# A helical minibinder against a Capnocytophaga DUF3575 protein

A lone tryptophan, the only one in the target, sat among the hydrophobic side chains of a β-strand surface. That surface and its flanking loops formed the binding site on a DUF3575 domain-containing protein from Capnocytophaga. The binder was a 71-residue miniprotein with two helices. All structures were modeled, and the effects on binding are estimates that no experiment has tested.

Target sequence: MKKIILMLIVSFPLFTKAQDIAVKRQIGIDATMLGVGAFIEQPISTNILAEISAGVGSSVLKNLGSINYVFDDFRPYTRIELKRFYNRDNRIRKNKNILFNKGNYIGFQNKLYYGIKADEGTHTFMINELHWGVQTELHNRLLLNFHIGLGYASTKYSLYSSFLPTIGLKIKYVIF

Starting binder: SERRAEKLAELLALAVEMQAVSAALMELTLSPPSDDPDDRRERAEERAELLRQWREKAPPLFDFVREINDD

A model of the two together, with the target as the first chain:
């Protein structure tokens, strides 16, 4: 009995330290040039973070030879991402800030756009991305999130549609 | 200070432009397939131009983000 309790007590500091360096649950809002939404970041393990986000985004109207933002055609979206952070241990060793789930990661993201207009009505589009990302603090609770990678877009019309490069820049504000 | 502010402004403008390029690529990819050969050709040409812009402009933006992240 006493030996088991002692082993549990001795092991407790190691468990607590692992939790101190782990990614944390965060809830807030995010914004890009193309939309606004809310997010929940949920720890899966010490360096793996799941994120769920939903919001409304605008579209880009493409005419031949020009690109124009369209702010009157809002599209609901949902987004699920798994982030594997790979440089948090190094940041801790260098006594660098890891607050607000700051760090570099490799991520897999599924994004669904609803209400995309087409000649045949409205459609749901799906994009799956594998990307490199950075989440860093600009100011207390105000985060910059950038990612760059490769996406695969699919619909019922183009299930085998091509890959495309992806890039995203968003500002996040952590409420909780 | 002044050089940093000018560089930041330039890279922010680049980020806005790159998000527009990426959104245009997404819209083009998400568009229903066309049976019109001329429309398919126009889409292919537009996609190629957007990919060229992406390849030209993404490296400077990536480097800027890395610089911010190092601090």
């Amino acid at each position: 009995m006493k030996k088991i309790i002692l082993m549990l007590i001795v092991s407790f500091p190691l468990f607590t330290k692992a939790q101190d360096i782990a990614v944390k649950r965060q809830i807030g809002i995010d914004a890009t040039m193309l939309g606004v939404g809310a997010f929940i970041e949920q720890p899966i393990s010490t360096n793996i973070l799941a994120e769920i986000s939903a919001g409304v985004g605008s579209s880009v109207l493409k005419n031949l030879g020009s690109i124009n933002y369209v702010f009157d055609d809002f599209r609901p979206y949902t987004r699920i991402e798994l982030k594997r952070f790979y440089n948090r241990d190094n940041r801790i060793r260098k006594n660098k800030n890891i607050l607000f789930n700051k760090g570099n990661y490799i991520g897999f993201q599924n994004k669904l756009y609803y209400g995309i207009k087409a000649d045949e009505g409205t459609h749901t589009f799906m994009i799956n991305e594998l990307h490199w990302g950075v989440q860093t603090e600009l100011h207390n609770r105000l985060l910059l999130n950038f990612h760059i990678g490769l996406g695969y877009a699919s619909t019922k019309y183009s299930l085998y549609s091509s890959f495309l490069p992806t890039i995203g820049l968003k500002i996040k504000y952590v409420i909780f | 200070s002044e050089r940093r502010a000018e560089k930041l402004a330039e890279l922010l403008a680049l980020a806005v432009e790159m998000q527009a390029v990426s959104a245009a690529l997404m819209e083009l990819t998400l568009s229903p397939p066309s049976d019109d050969p001329d429309d398919r050709r126009e889409r292919a040409e537009e996609r190629a131009e957007l990919l060229r812009q992406w390849r030209e402009k993404a490296p400077p933006l990536f480097d800027f983000v890395r610089e911010i992240n190092d601090d």

The binder's helix 1 lay across target M33, I167, L169 and P165, while helix 2 covered target F146, I148 and the tryptophan, W132. Each design made substitutions in the current lead, the best binder up to that point, and was compared with it.

## Along helix 1

With A20D/A24W in place, the first design was predicted to engage the target about as well as the starting binder. The two helix 1 alanines had rested on target I67 and K62, but neither replacement found a steady partner. Binder E27 also lost its salt bridge to target R75. These contacts seemed dispensable, and the lead was unchanged.

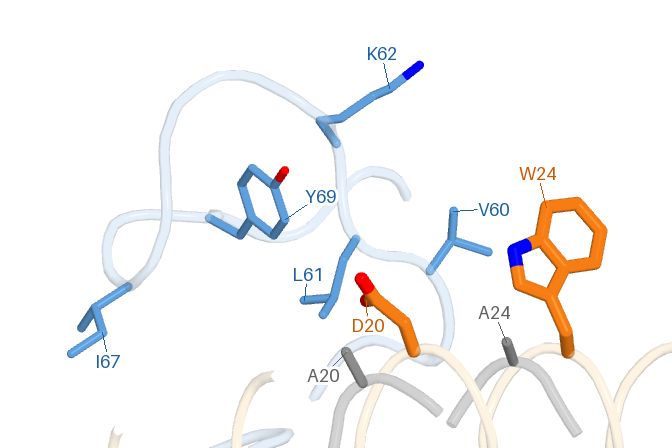
A20D/A24W near target K62 and I67, with old side chains in gray, new ones in orange and target residues in blue. Dashes in these pictures mark polar contacts in a single prediction; the text counts only contacts that most of the models share.

Compared with the current lead, the M26Q/P32L design showed essentially no change in predicted affinity. In helix 1, glutamine kept methionine's packing against target Y113 and I127 and added a hydrogen bond to Y113, which may only have repaid the cost of taking an amide out of water. Loop position 32 had no steady contact before or after. Neither substitution was kept.

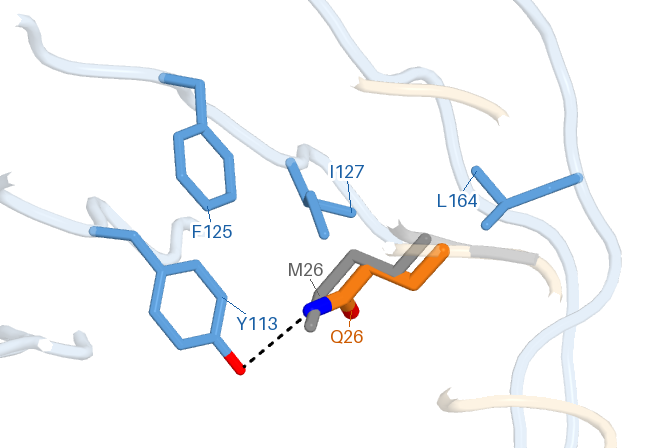
M26Q with target Y113, F125, I127 and L164.

Next came V16I/E46V, for which predicted affinity was maintained. Isoleucine at helix 1 position 16 lost valine's contact with target M33. In helix 2, valine packed against target L64, where glutamate had only grazed target K62. The exchange may have evened out, and the lead stood.

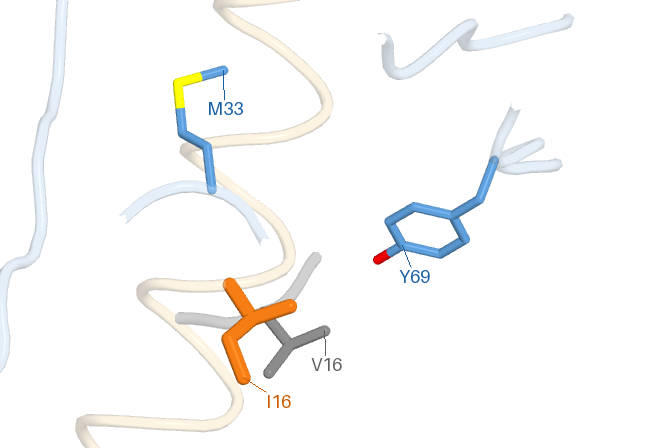
V16I beside target M33 and Y69.

A15S/T29D probably improved binding, and by a large predicted margin. Serine stayed against target L169, as alanine had. Near the end of helix 1, threonine had only brushed the target, whereas aspartate packed against target S162 and hydrogen-bonded to it, a natural pairing of carboxylate and serine. The binder also shifted, bringing its S22 into a hydrogen bond with the backbone of target P165. The new polar contacts plausibly helped, although neither substitution was tested alone. This design became the current lead.

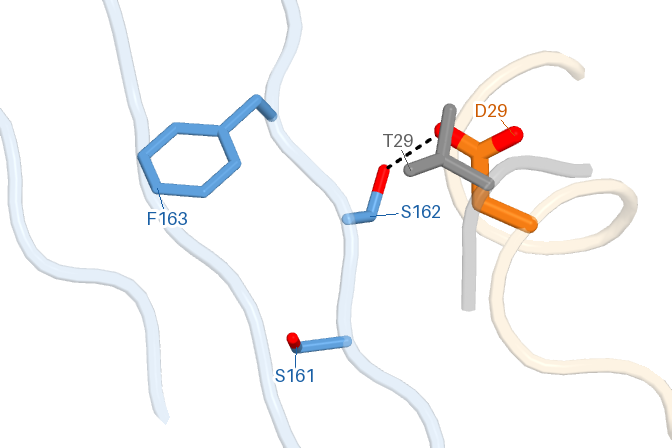
T29D near target S161, S162 and F163, with the old binder laid onto the new pose.

It seemed that V16I/D70Y left predicted affinity where it was. This time isoleucine kept the contact with target M33 but lost valine's contact with target Y69. In the binder's tail, aspartate had merely skimmed target R91 and K96, and tyrosine found no lasting partner. Neither was carried forward.

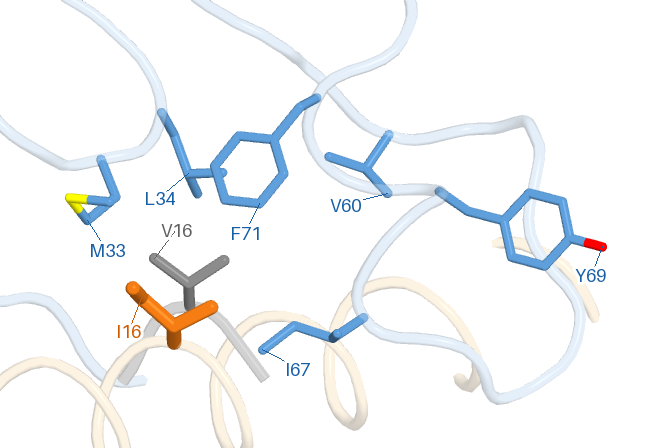
V16I among target M33, L34, I67 and Y69.

With A23E/M26F in place, the target was predicted to be engaged less well than by the current lead. Glutamate, like alanine, hardly reached the target. Phenylalanine retained methionine's contacts with target F125 and A153 but traded L164 for I127, and nearby binder L30 lost its hold on target S158 and S161. A rigid ring may have fitted less easily than a flexible chain, though the glutamate could also have been responsible. The pair was dropped.

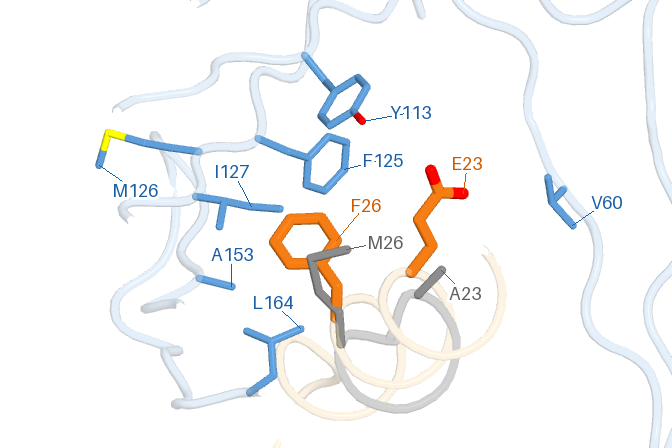
M26F and A23E with target V60, F125, I127, A153 and L164.

## The ends and flanks of the helices

Against the current lead, the D29E/L51W design showed a large loss of predicted affinity and was discarded. Glutamate still touched target S162 but no longer hydrogen-bonded to it. In helix 2, tryptophan packed on target P165 as leucine had, while binder R47 lost its hydrogen bond to the backbone of target F163. The extra methylene may have carried the carboxylate past its partner, or the bulky indole may have disturbed this edge of the interface.

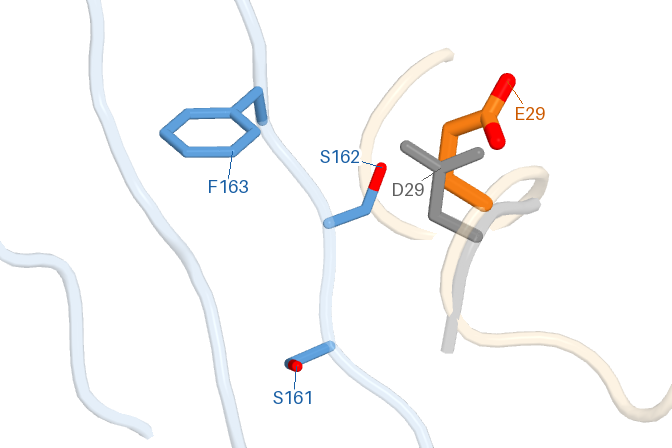
D29E next to target S161, S162 and F163.

For A23D/L30F, predicted affinity improved. Aspartate remained at the fringe, near target S59 and V60. At the end of helix 1, leucine had touched target S161 and S162; phenylalanine kept both and reached F125, A153, S154 and T155 as well, although a backbone hydrogen bond to target S158 was lost. A broad ring spreading over small side chains toward another aromatic was the likelier source of the gain. Both substitutions entered the lead.

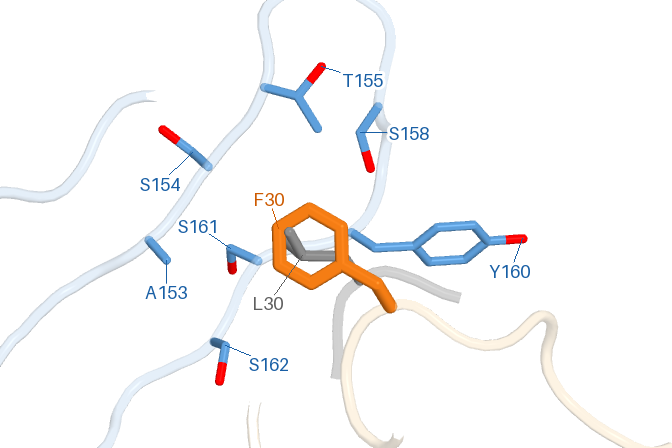
L30F with target A153, S154, T155, S161 and S162.

L12I/R47F probably impaired binding, with a steep predicted drop. Isoleucine in helix 1 kept leucine's contact with target L169 and added L144. Phenylalanine in helix 2 could not donate arginine's hydrogen bond to the backbone of target F163, and it scarcely met the target. The binder shifted, and its R4 left target L138. Losing polar anchors in separate places could explain the result, and the lead was retained.

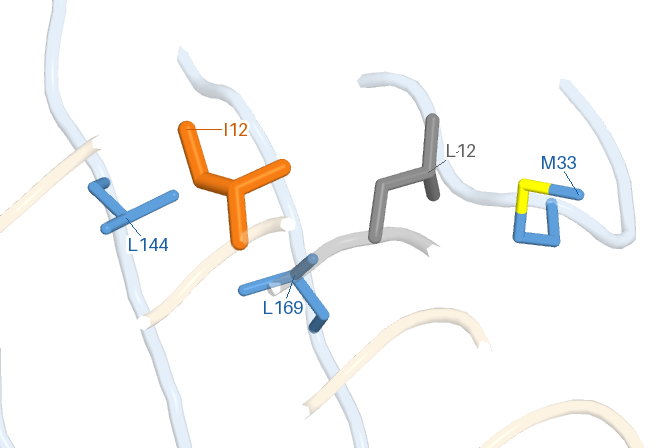
L12I among target M33, L144 and L169.

A13M/Q19G/D23P/F62G appeared to leave predicted affinity far lower. Position 13 had no steady contact either way. Glycine at 19 gave up glutamine's packing on target M33, and glycine at 62, in helix 2, removed the ring that had lain against target W132 and I148. Proline at 23 did pack on target V60, but proline and glycine both tend to destabilize helices. Lost packing and weakened helices may both have contributed, and nothing was kept.

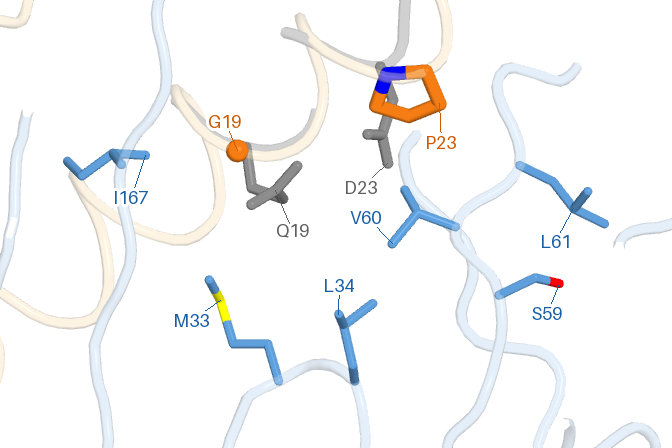
Q19G and D23P near target M33, V60 and I167.

## Helix 2, the tail and their helix 1 neighbors

With L11M/N69L in place, the binder was predicted to engage the target worse than the current lead. Methionine in helix 1 lost leucine's contact with target L169. Just beyond helix 2, leucine kept asparagine's packing on target V134 and added T136 and L144, but could not hydrogen-bond to target N104. The binder moved, and its R4 lost the backbone of target E137 and L138. The added hydrophobic contact apparently did not compensate, so the design was set aside.

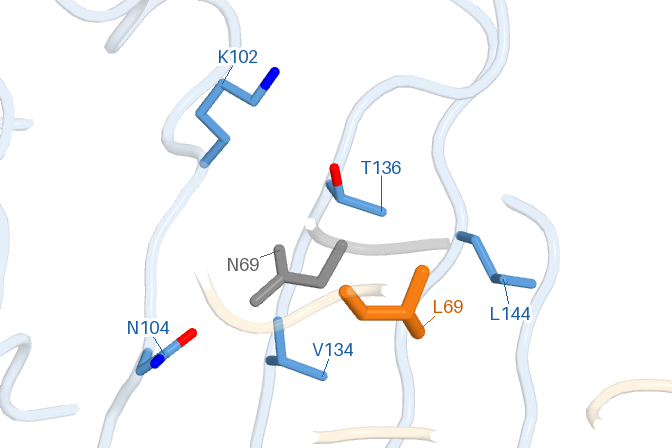
N69L with target N104, V134, T136 and L144.

Relative to the current lead, the L12I/E27A/W54F/F62L design showed a gain in predicted affinity. Isoleucine stayed on target L169, and position 27 remained peripheral. In helix 2, F54 kept tryptophan's contacts with target I148, P165 and T166 and added I167, while L62 stayed on target W132 and exchanged I148 for F146. Binder D70 also formed salt bridges with target R91 and K102.

Slightly smaller hydrophobic side chains may have seated helix 2 better, but credit could not be divided among the substitutions. All four joined the lead. The presence of L12I suggested that R47F had been the main trouble in their earlier pairing.

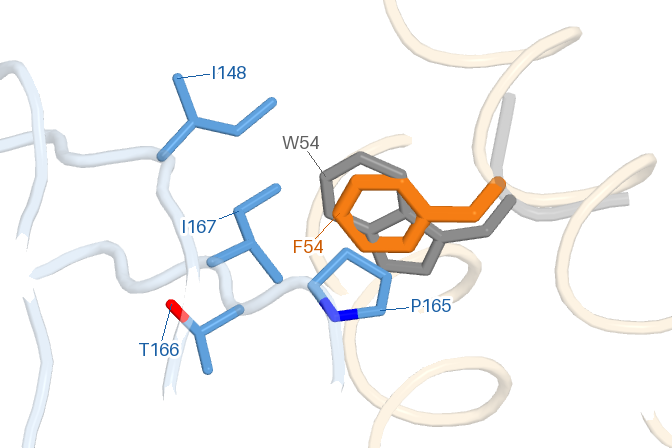
W54F against target I148, P165, T166 and I167.

Then came L25I/V65L, with predicted affinity holding steady. Position 25 in helix 1 still packed on target L164 and P165, and position 65 in helix 2 still met target W132, V134 and F146. Binder N69 switched its hydrogen bond from target N104 to T136. Both positions seemed to tolerate a similar aliphatic side chain, and the lead stayed as it was.

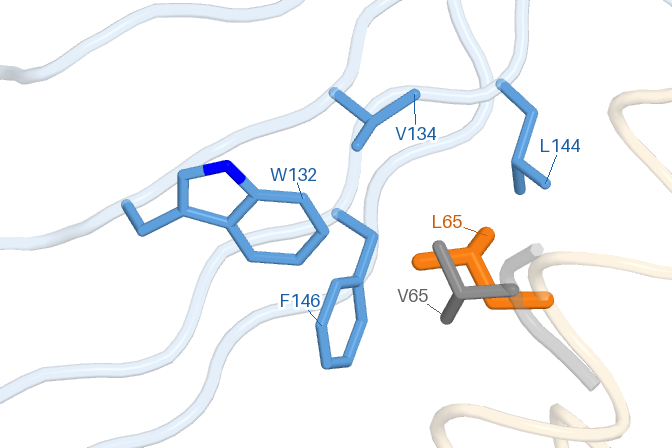
V65L with target W132, V134, L144 and F146.

V16M/D71Q probably made no difference to predicted binding and was not adopted. Methionine in helix 1 packed on target M33 as valine had. The terminal aspartate had hydrogen-bonded to target N87 and formed salt bridges with R91 and K96; neutral glutamine lost these, and binder D70 lost its salt bridges too. Exposed ion pairs on a flexible tail may have been worth little, which also argued against crediting them for the earlier gain.

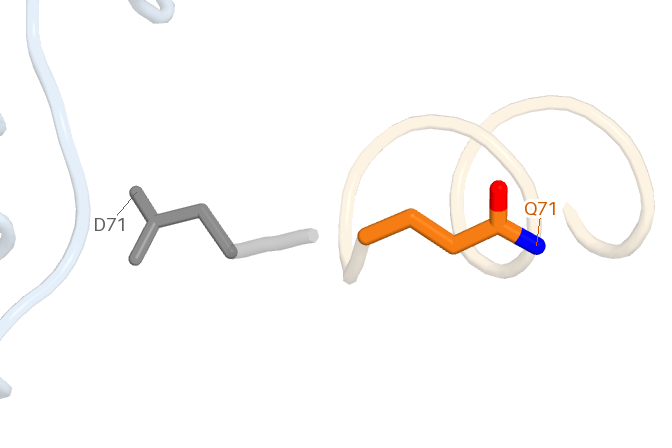
D71Q with the old binder laid onto the new pose and no target residue close enough to be drawn.

It seemed that A24S/P32A/F54V/L62V left predicted affinity much lower. Position 24 remained marginal, and alanine loosened the contact that the loop proline had made with target Y160. In helix 2, V54 retained only target P165, losing I148, T166 and I167, while V62 kept target W132 but lost F146. Valine was probably too short to fill these spaces, and it is a poor helix former. The lead was unchanged.

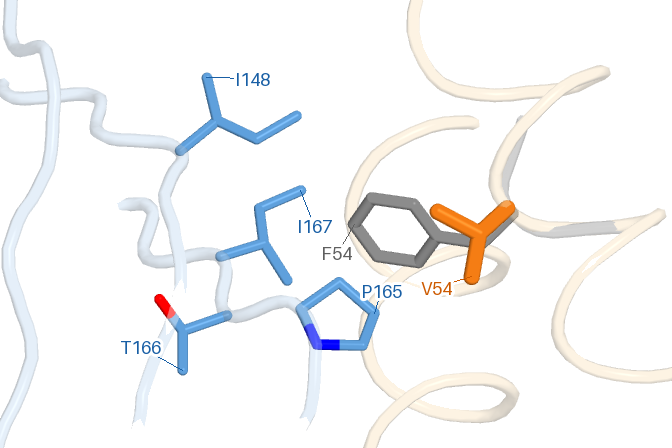
F54V beside target I148, P165, T166 and I167.

With A58H/I68Q in place, the target was predicted to be engaged far worse than by the current lead. Both lay in helix 2. Alanine had just reached target I148, and histidine made no steady contact. Glutamine lost isoleucine's packing on target L144, though its backbone hydrogen-bonded to target N104. The binder shifted, pulling its R4 and L8 off target L138. Crowding at 58 or lost hydrophobic contact at 68 could have caused the move, and neither substitution was kept.

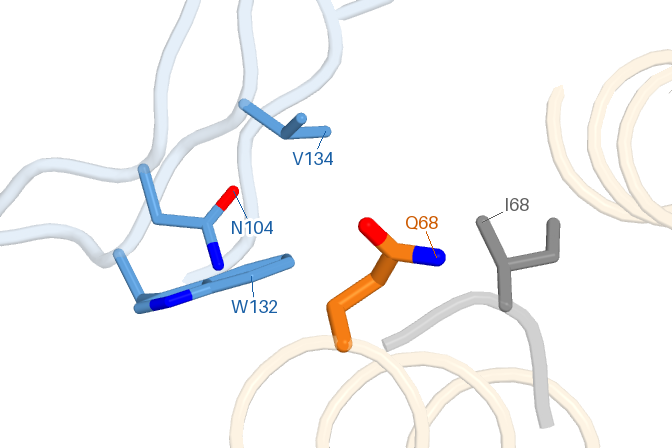
I68Q near target N104, W132 and V134, with the old binder laid onto the new pose.

## The whole interface

The best design overall carried L12I/A15S/A23D/E27A/T29D/L30F/W54F/F62L. It was predicted to bind far better than the starting binder, with a confidently modeled interface.

Final binder: SERRAEKLAELIALSVEMQAVSDALMALDFSPPSDDPDDRRERAEERAELLRQFREKAPPLLDFVREINDD

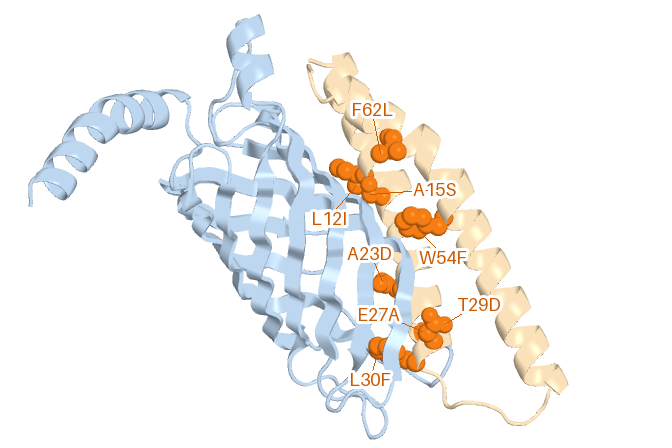
The final complex, with the target in pale blue, the binder in pale orange and side chains that differ from the start as orange spheres.

The predictions favored a well-fitted hydrophobic face across the target's strands. On helix 2, that meant F54 against target I148, P165 and I167, L62 against target W132 and F146, valine or leucine at 65, and I68 against target L144. On helix 1, it meant aliphatic residues at 8, 11 and 12 over target L138, L144 and L169, flexible M26, and an aromatic ring at 30 reaching target F125 and A153.

Around that face, the predictions favored polar anchors: binder D29 to target S162, and binder R47, S22 and R4 to the target backbone at F163, P165 and E137 and L138, respectively. Binder positions 16, 20 and 24 and the tail's charges appeared more forgiving. With the caution that substitutions were always tested together, the predictions argued against lengthening D29, replacing R47 or N69 with hydrophobic residues, shrinking positions 54 and 62 to valine, putting glycine or proline inside the helices, and introducing larger or polar side chains at 58 and 68.